The starting design was a 66-residue helical minibinder, modelled with its second and third helices lying against an NlpC/P60 family protein from Paenibacillus sp. NEAU-GSW1.

Target sequence: MNYGKHFVGLRYRKHPPQRAMDCSSFVQSVYAKYGISLPRTAIEQSLFGSFVPKNDLRIGDLLFFYVPGKYPFKDIVGHVAIYAGNQTFIHCVAPYKVVITKMSKPYWKKTYLFSKRISALRANRY

Starting binder sequence: MTPEQIRETDAEFESLMNDPRFKSEAARRLLRELYREFKTSRGEEQRVARRQLRAKLKYYRMLINQ

Predicted starting complex, target first:
């Protein structure tokens, strides 16, 4: 609780309902504040950036998960979150509900797929 | 990754992309991007990319067979 310098959930609760967040629109809005335009869906977002091994996570890295029951196959990206340090991540789990979750929670540990790092640099100039 | 695994995955991709019943342009764009990721990555990244691609191929195959 006191580690949340920004109560993102309170801010998003005051937005109109149709701007209410799902997981990927939350990530979109966070990255838009840094001038980075990400696509609308979690699986499209998972195609951006560079692969990050789980033991090399840094704050801001995107974590991708499958959602049991959403698709008939387990390995399909269905959820996205932002690494928040200390083995935690921040994500939108329902309209107007942004929470911090521990990576060790059984559901999220089981459903974790991979991570990506988005670079502010858009192109390799050299 | 074994040559057999690569060959199998390439064949799965081509089979769906050449199926005239598969008409969604948005789904085709997504699959081409997943396929590119699989073909241009190495090591664990490639194994992850292959699993993602194969799962979506199976999903879209299931949909067009309904």
């Amino acid at each position: 609780m006191n580690y949340g310098k920004h109560f993102v959930g309170l801010r998003y609760r005051k937005h109109p309902p149709q701007r209410a967040m799902d997981c990927s629109s939350f990530v979109q809005s966070v990255y838009a504040k840094y001038g980075i335009s990400l696509p609308r869906t979690a699986i499209e977002q998972s195609l951006f950036g560079s692969f990050v091994p789980k033991n090399d996570l840094r704050i801001g890295d995107l974590l991708f998960f499958y959602v049991p029951g959403k698709y008939p196959f387990k390995d399909i990206v269905g959820h996205v979150a932002i690494y928040a340090g200390n083995q935690t991540f921040i994500h939108c789990v329902a309209p107007y509900k942004v929470v911090i979750t521990k990576m060790s929670k059984p559901y999220w540990k089981k459903t974790y797929l991979f991570s990506k790092r988005i670079s502010a640099l858009r192109a390799n100039r050299y | 990754m074994t040559p057999e695994q690569i060959r199998e995955t390439d064949a799965e991709f081509e089979s769906l992309m050449n199926d005239p019943r598969f008409k969604s342009e948005a789904a085709r764009r997504l699959l081409r991007e997943l396929y590119r990721e699989f073909k241009t990555s190495r090591g664990e990244e490639q194994r992850v990319a292959r699993r993602q691609l194969r799962a979506k191929l199976k999903y879209y195959r299931m949909l067009i067979n309904q």

Binder helix 2 covered target I43 and L47 and formed a salt bridge from E37 to target K116. Helix 3 ran from target F51 and F114 to the target loop spanning Y71 to I76. All structures and effects on binding described here were computed, and none was measured.

The first variant combined L34Q in helix 2 with Q52N, K58R and Y59H in helix 3, and was predicted to weaken binding greatly. It could not be placed reliably on the target. In the starting design, L34 had rested on target L47, Q52 had hydrogen-bonded to the backbone of target D75, K58 had touched target F73, and Y59 had lain against target Y71, P72, F73 and I76. Lost hydrophobic surface and a shorter amide were plausible causes, but could not be separated. The starting design remained the incumbent, the best design so far.

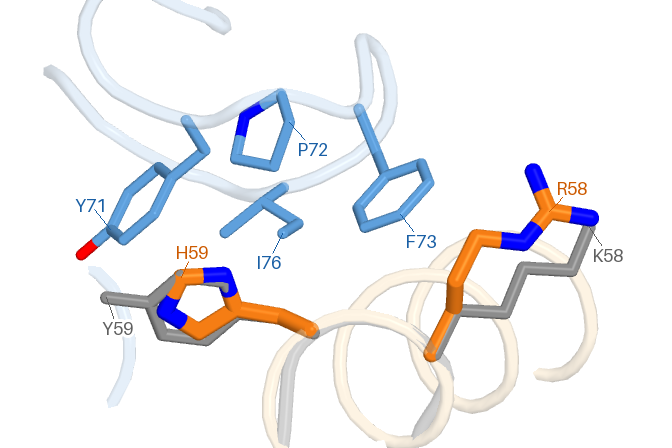
Y59H and K58R laid onto the earlier pose near target Y71, P72, F73 and I76, with old side chains gray, new ones orange and target residues blue. Here and below, any dashes link polar atoms that lie close in one sampled model; a bond that most other predictions lack is treated as absent in the text.

For E33K with Y59D, the predicted effect was strongly negative, again with no dependable pose. E33K reversed a charge beside target L47, while Y59D replaced an aromatic ring with a short carboxylate. A charge would probably be costly among the target loop's nonpolar side chains, although the pairing left its share uncertain.

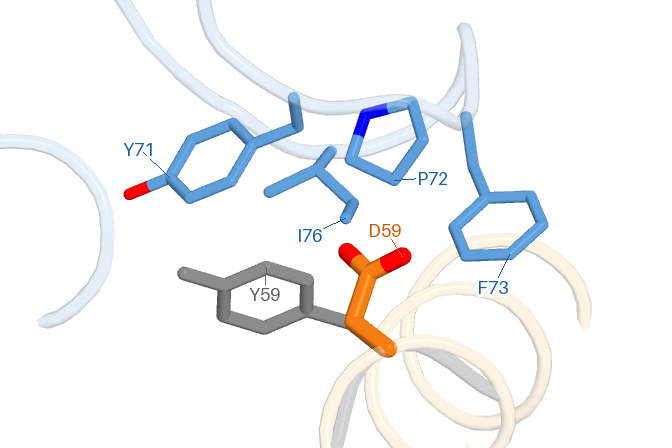
Y59D laid onto the earlier pose, beside target Y71, P72, F73 and I76.

Together, L34P, E45K, V48A and Q52F were predicted to be very harmful. The original residues had contacted target L47, F51, F114 and D75, and the variant's placement was too uncertain to assign new contacts. Proline may have disrupted helix 2, since it cannot donate a backbone hydrogen bond, but the other mutations could also have contributed.

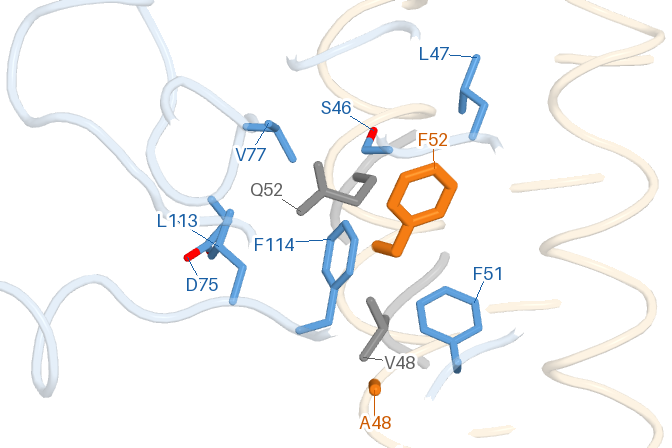
Q52F and V48A with target F51, D75, L113 and F114.

V48G alone was predicted to weaken binding severely. The valine in helix 3 had sat against target F114, and without it no reliable complex emerged. Glycine removes the side chain and makes a helix more flexible, and in this background the design apparently could not absorb the change.

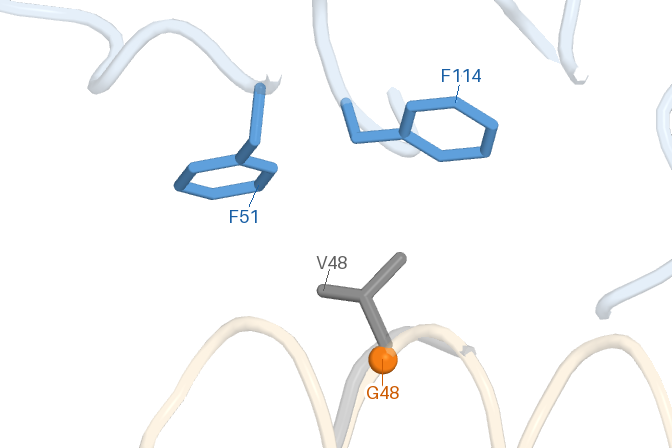
V48G laid onto the earlier pose, near target F51 and F114.

Enlarging the same residue, V48L, was predicted to be harmful, though less so. Leucine met target F51 in place of F114. Hydrophobicity alone therefore seemed insufficient, and the compact, branched shape of valine probably fitted better beside these rings.

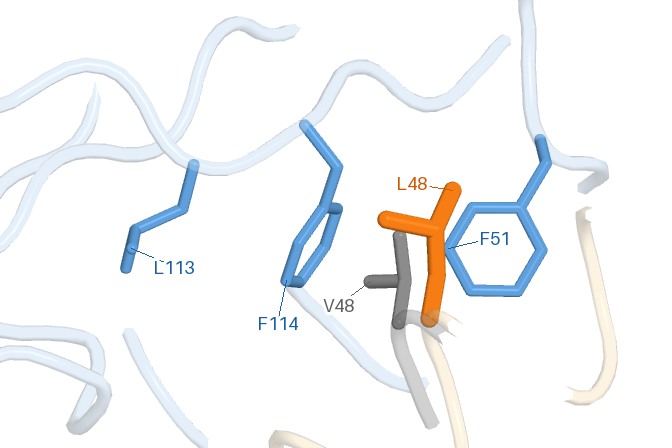
V48L with target F51, L113 and F114.

Pairing Q52F with A55N had a large negative predicted effect and left the binding mode unresolved. Phenylalanine could not reproduce the hydrogen bond from Q52 to target D75. A55 had lain close against target D75 and I76, where a larger, polar asparagine may have lacked room.

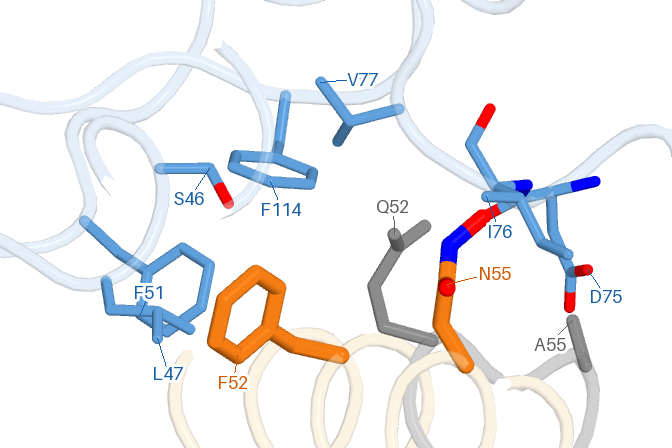
Q52F and A55N with target D75, I76, V77 and F114.

The single mutation L34M was predicted to strengthen binding. Leucine had touched only target L47, whereas methionine also reached target I43, suggesting that a longer, flexible nonpolar chain suited this target helix. Nearby, binder E37 gained contact with target L47 as E33 drew away from it. This variant became the incumbent.

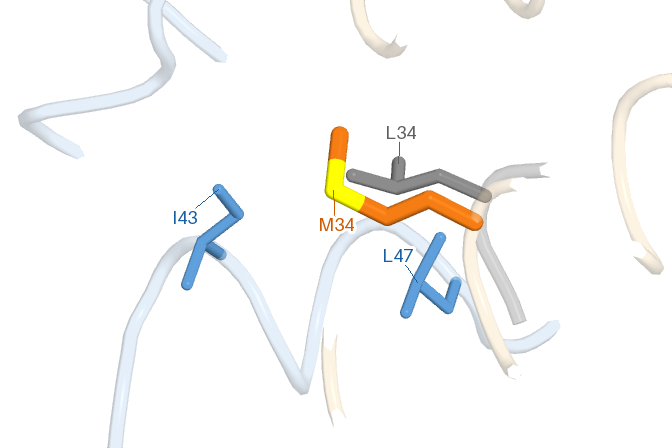
L34M beside target I43 and L47.

Adding E33L, E37Q, Q52F and K56Q was predicted to be helpful. L33 settled on target L47, which the glutamate had only grazed. Q37 replaced the salt bridge to target K116 with a hydrogen bond and shifted its packing from target L47 to F51. F52 gave up the backbone hydrogen bond but lay against target D75, L113 and F114, while Q56 kept little of the lysine's contact with target I43 and I76.

Elsewhere, binder R51 formed a salt bridge with target D75, M34 lost target I43, and V48 lost target F114. Better nonpolar coverage may have outweighed these losses, but no single mutation could be credited. All four were carried forward in the new incumbent.

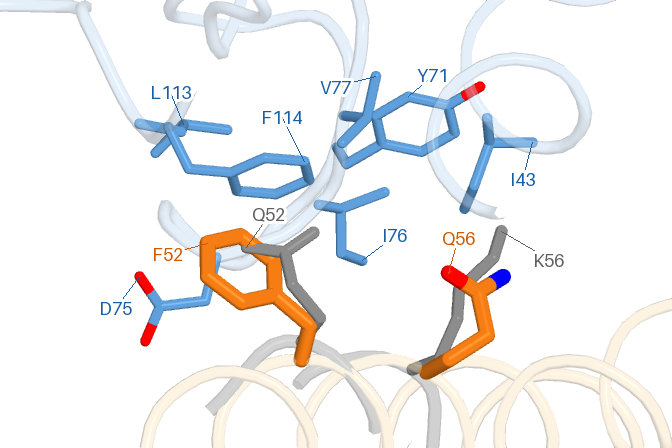
Q52F and K56Q with target I43, D75, I76, L113 and F114.

Q46N with V48G was predicted to be harmless, with no gain over the incumbent. V48 had by now been resting on target F51, and the glycine only brushed target L113 and F114. Binder N46 and S41 took up contact with target F51 as E45 lost it, and L30 left target I43. This rearrangement may explain why glycine was tolerated here, although the roles of Q46N and the altered background were not separated. Neither mutation was kept.

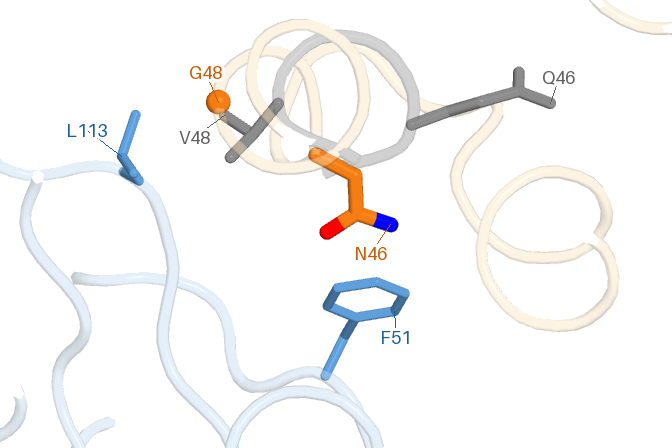
V48G and Q46N near target F51 and L113, with the old binder laid onto the new pose.

The predicted effect of L33M with the reversion F52Q was positive. Methionine preserved the contact with target L47. The restored glutamine stayed against target F114 and now hydrogen-bonded to target S46. In addition, Q37 left target F51 and bonded to the backbone of target L47, binder E44 met target F51, and V48 regained target F114. The new hydrogen bonds offered a plausible explanation, and both mutations entered the incumbent.

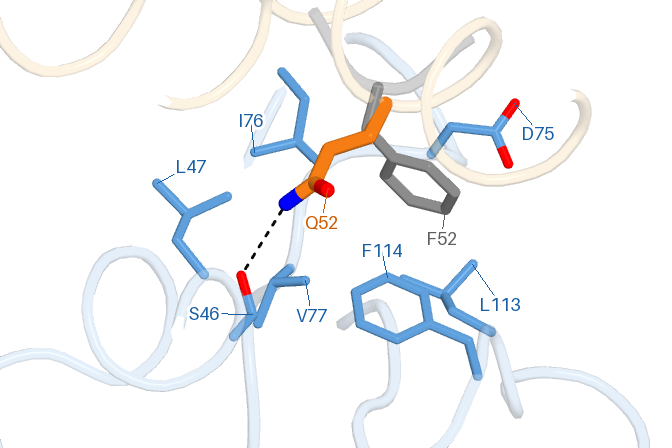
F52Q with target S46, L47, D75 and F114.

L30D, in helix 2, left predicted binding about the same and was not adopted. Leucine had touched target I43, whereas aspartate lay against target L47 and near the like charge of target E44. Q37 also lost its backbone hydrogen bond. New contacts from Q37 and A49 to target F51 may have compensated, but the contacts did not clearly explain the tolerance.

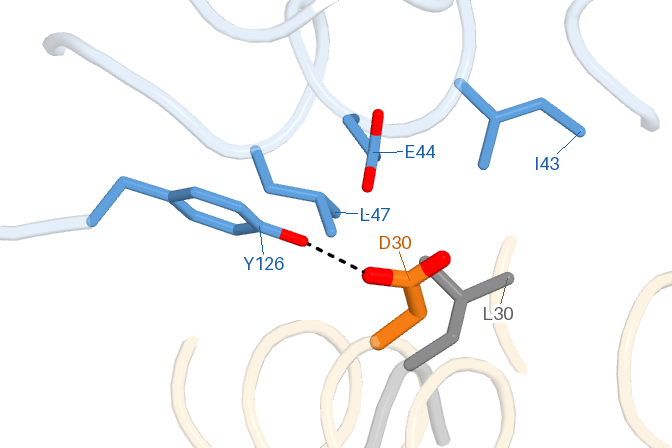
L30D with target I43, E44 and L47.

A variant carrying D10V, M17L, M34L and Q37E was predicted to weaken binding. Positions 10 and 17, in helix 1, made no lasting target contact before or after, and L34 still touched target L47. E37 recovered the salt bridge to target K116 but lost the bond to the backbone of target L47. An amide, able to both donate and accept hydrogen bonds, may have suited this site better, although undoing L34M or altering helix 1 could equally have been responsible. The incumbent stood.

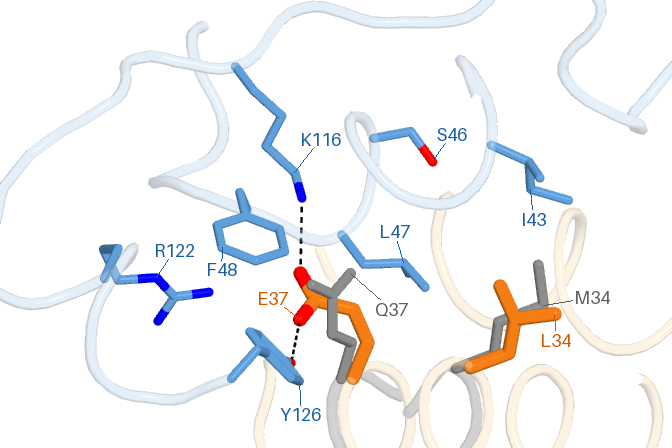
Q37E and M34L with target I43, L47 and K116.

V48I with M62Q was predicted to be neutral and was set aside. Isoleucine, branched at the same carbon as valine, retained both target F51 and F114, consistent with a preference for that shape. Late in helix 3, M62 had rested on target P72, while glutamine only skimmed target P72 and F73, so that contact appeared dispensable here.

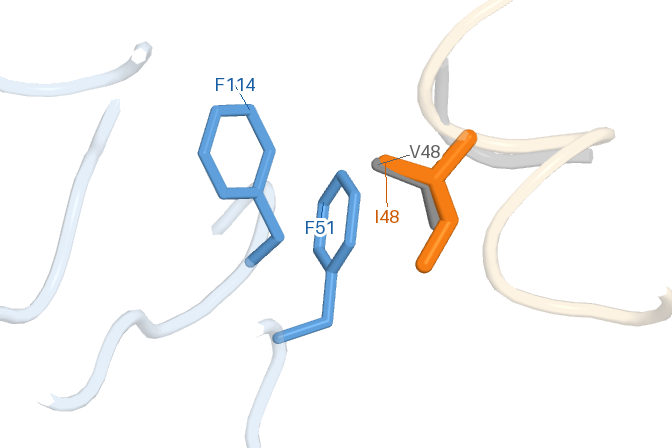
V48I beside target F51 and F114.

Little change in binding was predicted for M33A with E44Q, and the incumbent was retained. Alanine gave up target L47 and touched target Y126, while Q44 maintained the contact with target F51. Neither a long side chain at binder position 33 nor a charge at 44 seemed essential.

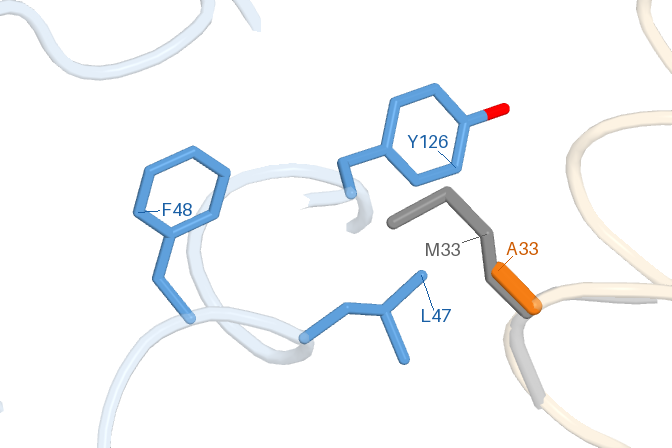
M33A with target L47, F48 and Y126.

On its own, M33L was predicted to be harmless but brought no advantage, so methionine stayed. Leucine covered target L47 as methionine had, although Q37 lost its bond to that residue's backbone. Because the two residues were nearly interchangeable, the earlier gain from L33M with F52Q most likely came from the glutamine.

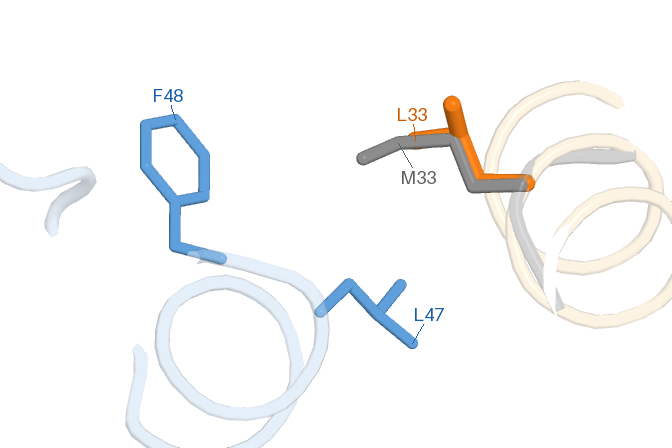
M33L beside target L47 and F48.

Four helix 3 mutations, E44R, E45N, R51Y and Q52F, had a negative predicted effect and were discarded. R44 lost contact with target F51, N45 kept it, and Y51 added a hydrogen bond to target D75. F52 exchanged the bond to target S46 for packing against target D75, L113 and F114, and V48 again lost target F114. The bulky ring may have displaced the valine, though its effect was not isolated.

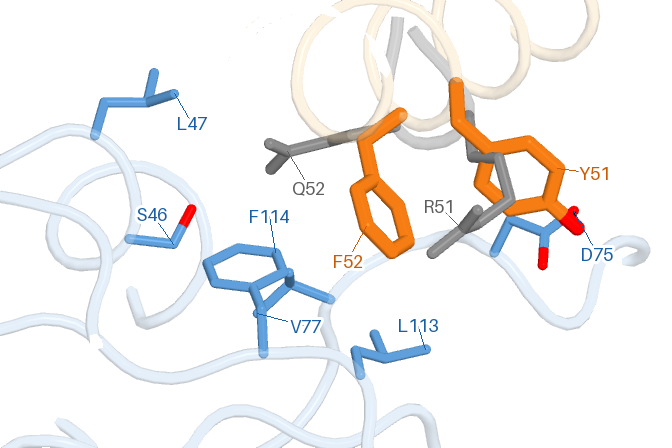
Q52F and R51Y with target S46, D75, L113 and F114.

E44H made no appreciable difference to predicted binding and was not retained. Histidine lost the glutamate's contact with target F51, while Q37 moved onto that ring and gave up its backbone hydrogen bond. Binder position 44 thus appeared peripheral.

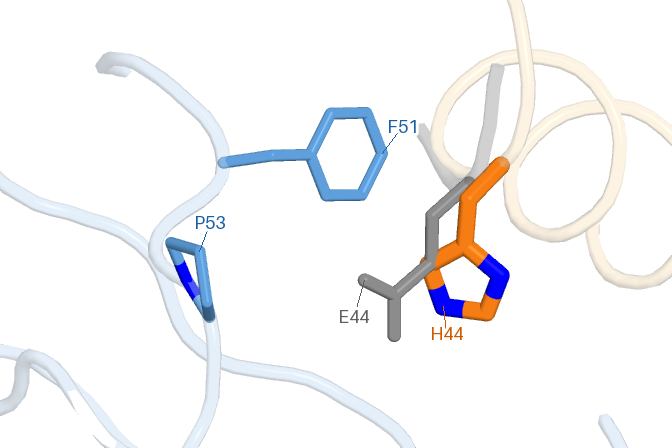
E44H near target F51 and P53.

The combination of L30M, Q52F, A55N and Y59E was predicted to be highly harmful, and it yielded no trustworthy pose. In the incumbent, L30 had touched target I43, Q52 had bonded to target S46, and A55 and Y59 had lain against the target loop. Since position 30 had tolerated aspartate and F52 had appeared in well-defined complexes, A55N and Y59E were the likelier causes, perhaps through crowding and burial of charge.

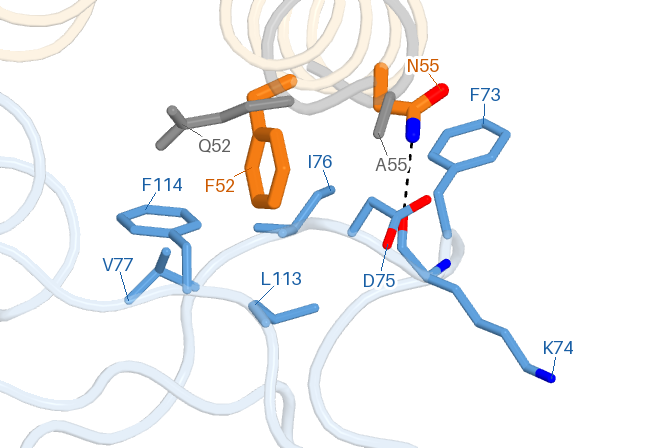
Q52F and A55N with target F73, D75, I76 and F114.

The best design overall was the incumbent established by L33M with F52Q. It differed from the start by E33M, L34M, E37Q and K56Q, had a confidently modelled interface, and was predicted to bind far better.

Final binder sequence: MTPEQIRETDAEFESLMNDPRFKSEAARRLLRMMYRQFKTSRGEEQRVARRQLRAQLKYYRMLINQ

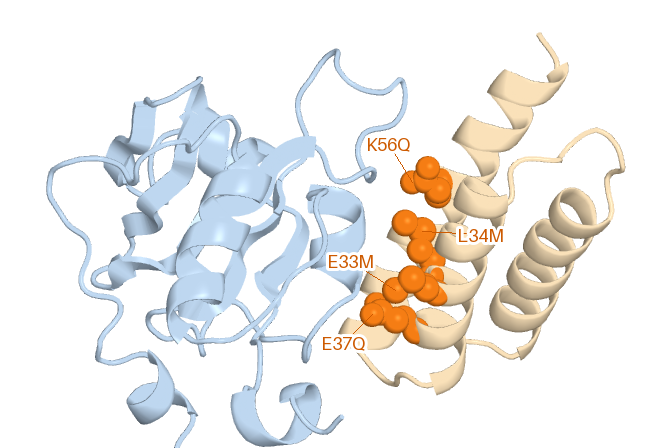
The final complex, with the target pale blue, the binder pale orange and side chains that differ from the start shown as orange spheres.

Overall, the predictions favored a binder that covered three largely nonpolar patches and placed neutral amides between them. At target I43 and L47, they favored methionine at binder position 34. At target F51 and F114, valine or isoleucine suited position 48, whereas leucine was harmful in the starting design and glycine was tolerated only in a rearranged interface. Glutamine at 52, bonding to target S46, was preferred to phenylalanine in the later designs. Glutamine at 37, bonding to target K116, accompanied the better designs but was never tested alone. Binder positions 30, 33, 44 and 62 were permissive.

Against the target loop from Y71 to I76, the predictions favored keeping a small alanine at 55 and an aromatic tyrosine at 59. Every variant that changed either fared far worse, although always alongside other mutations. With that caveat, they argued against a larger polar residue at 55, histidine or an acid at 59, and glutamine or proline at 34.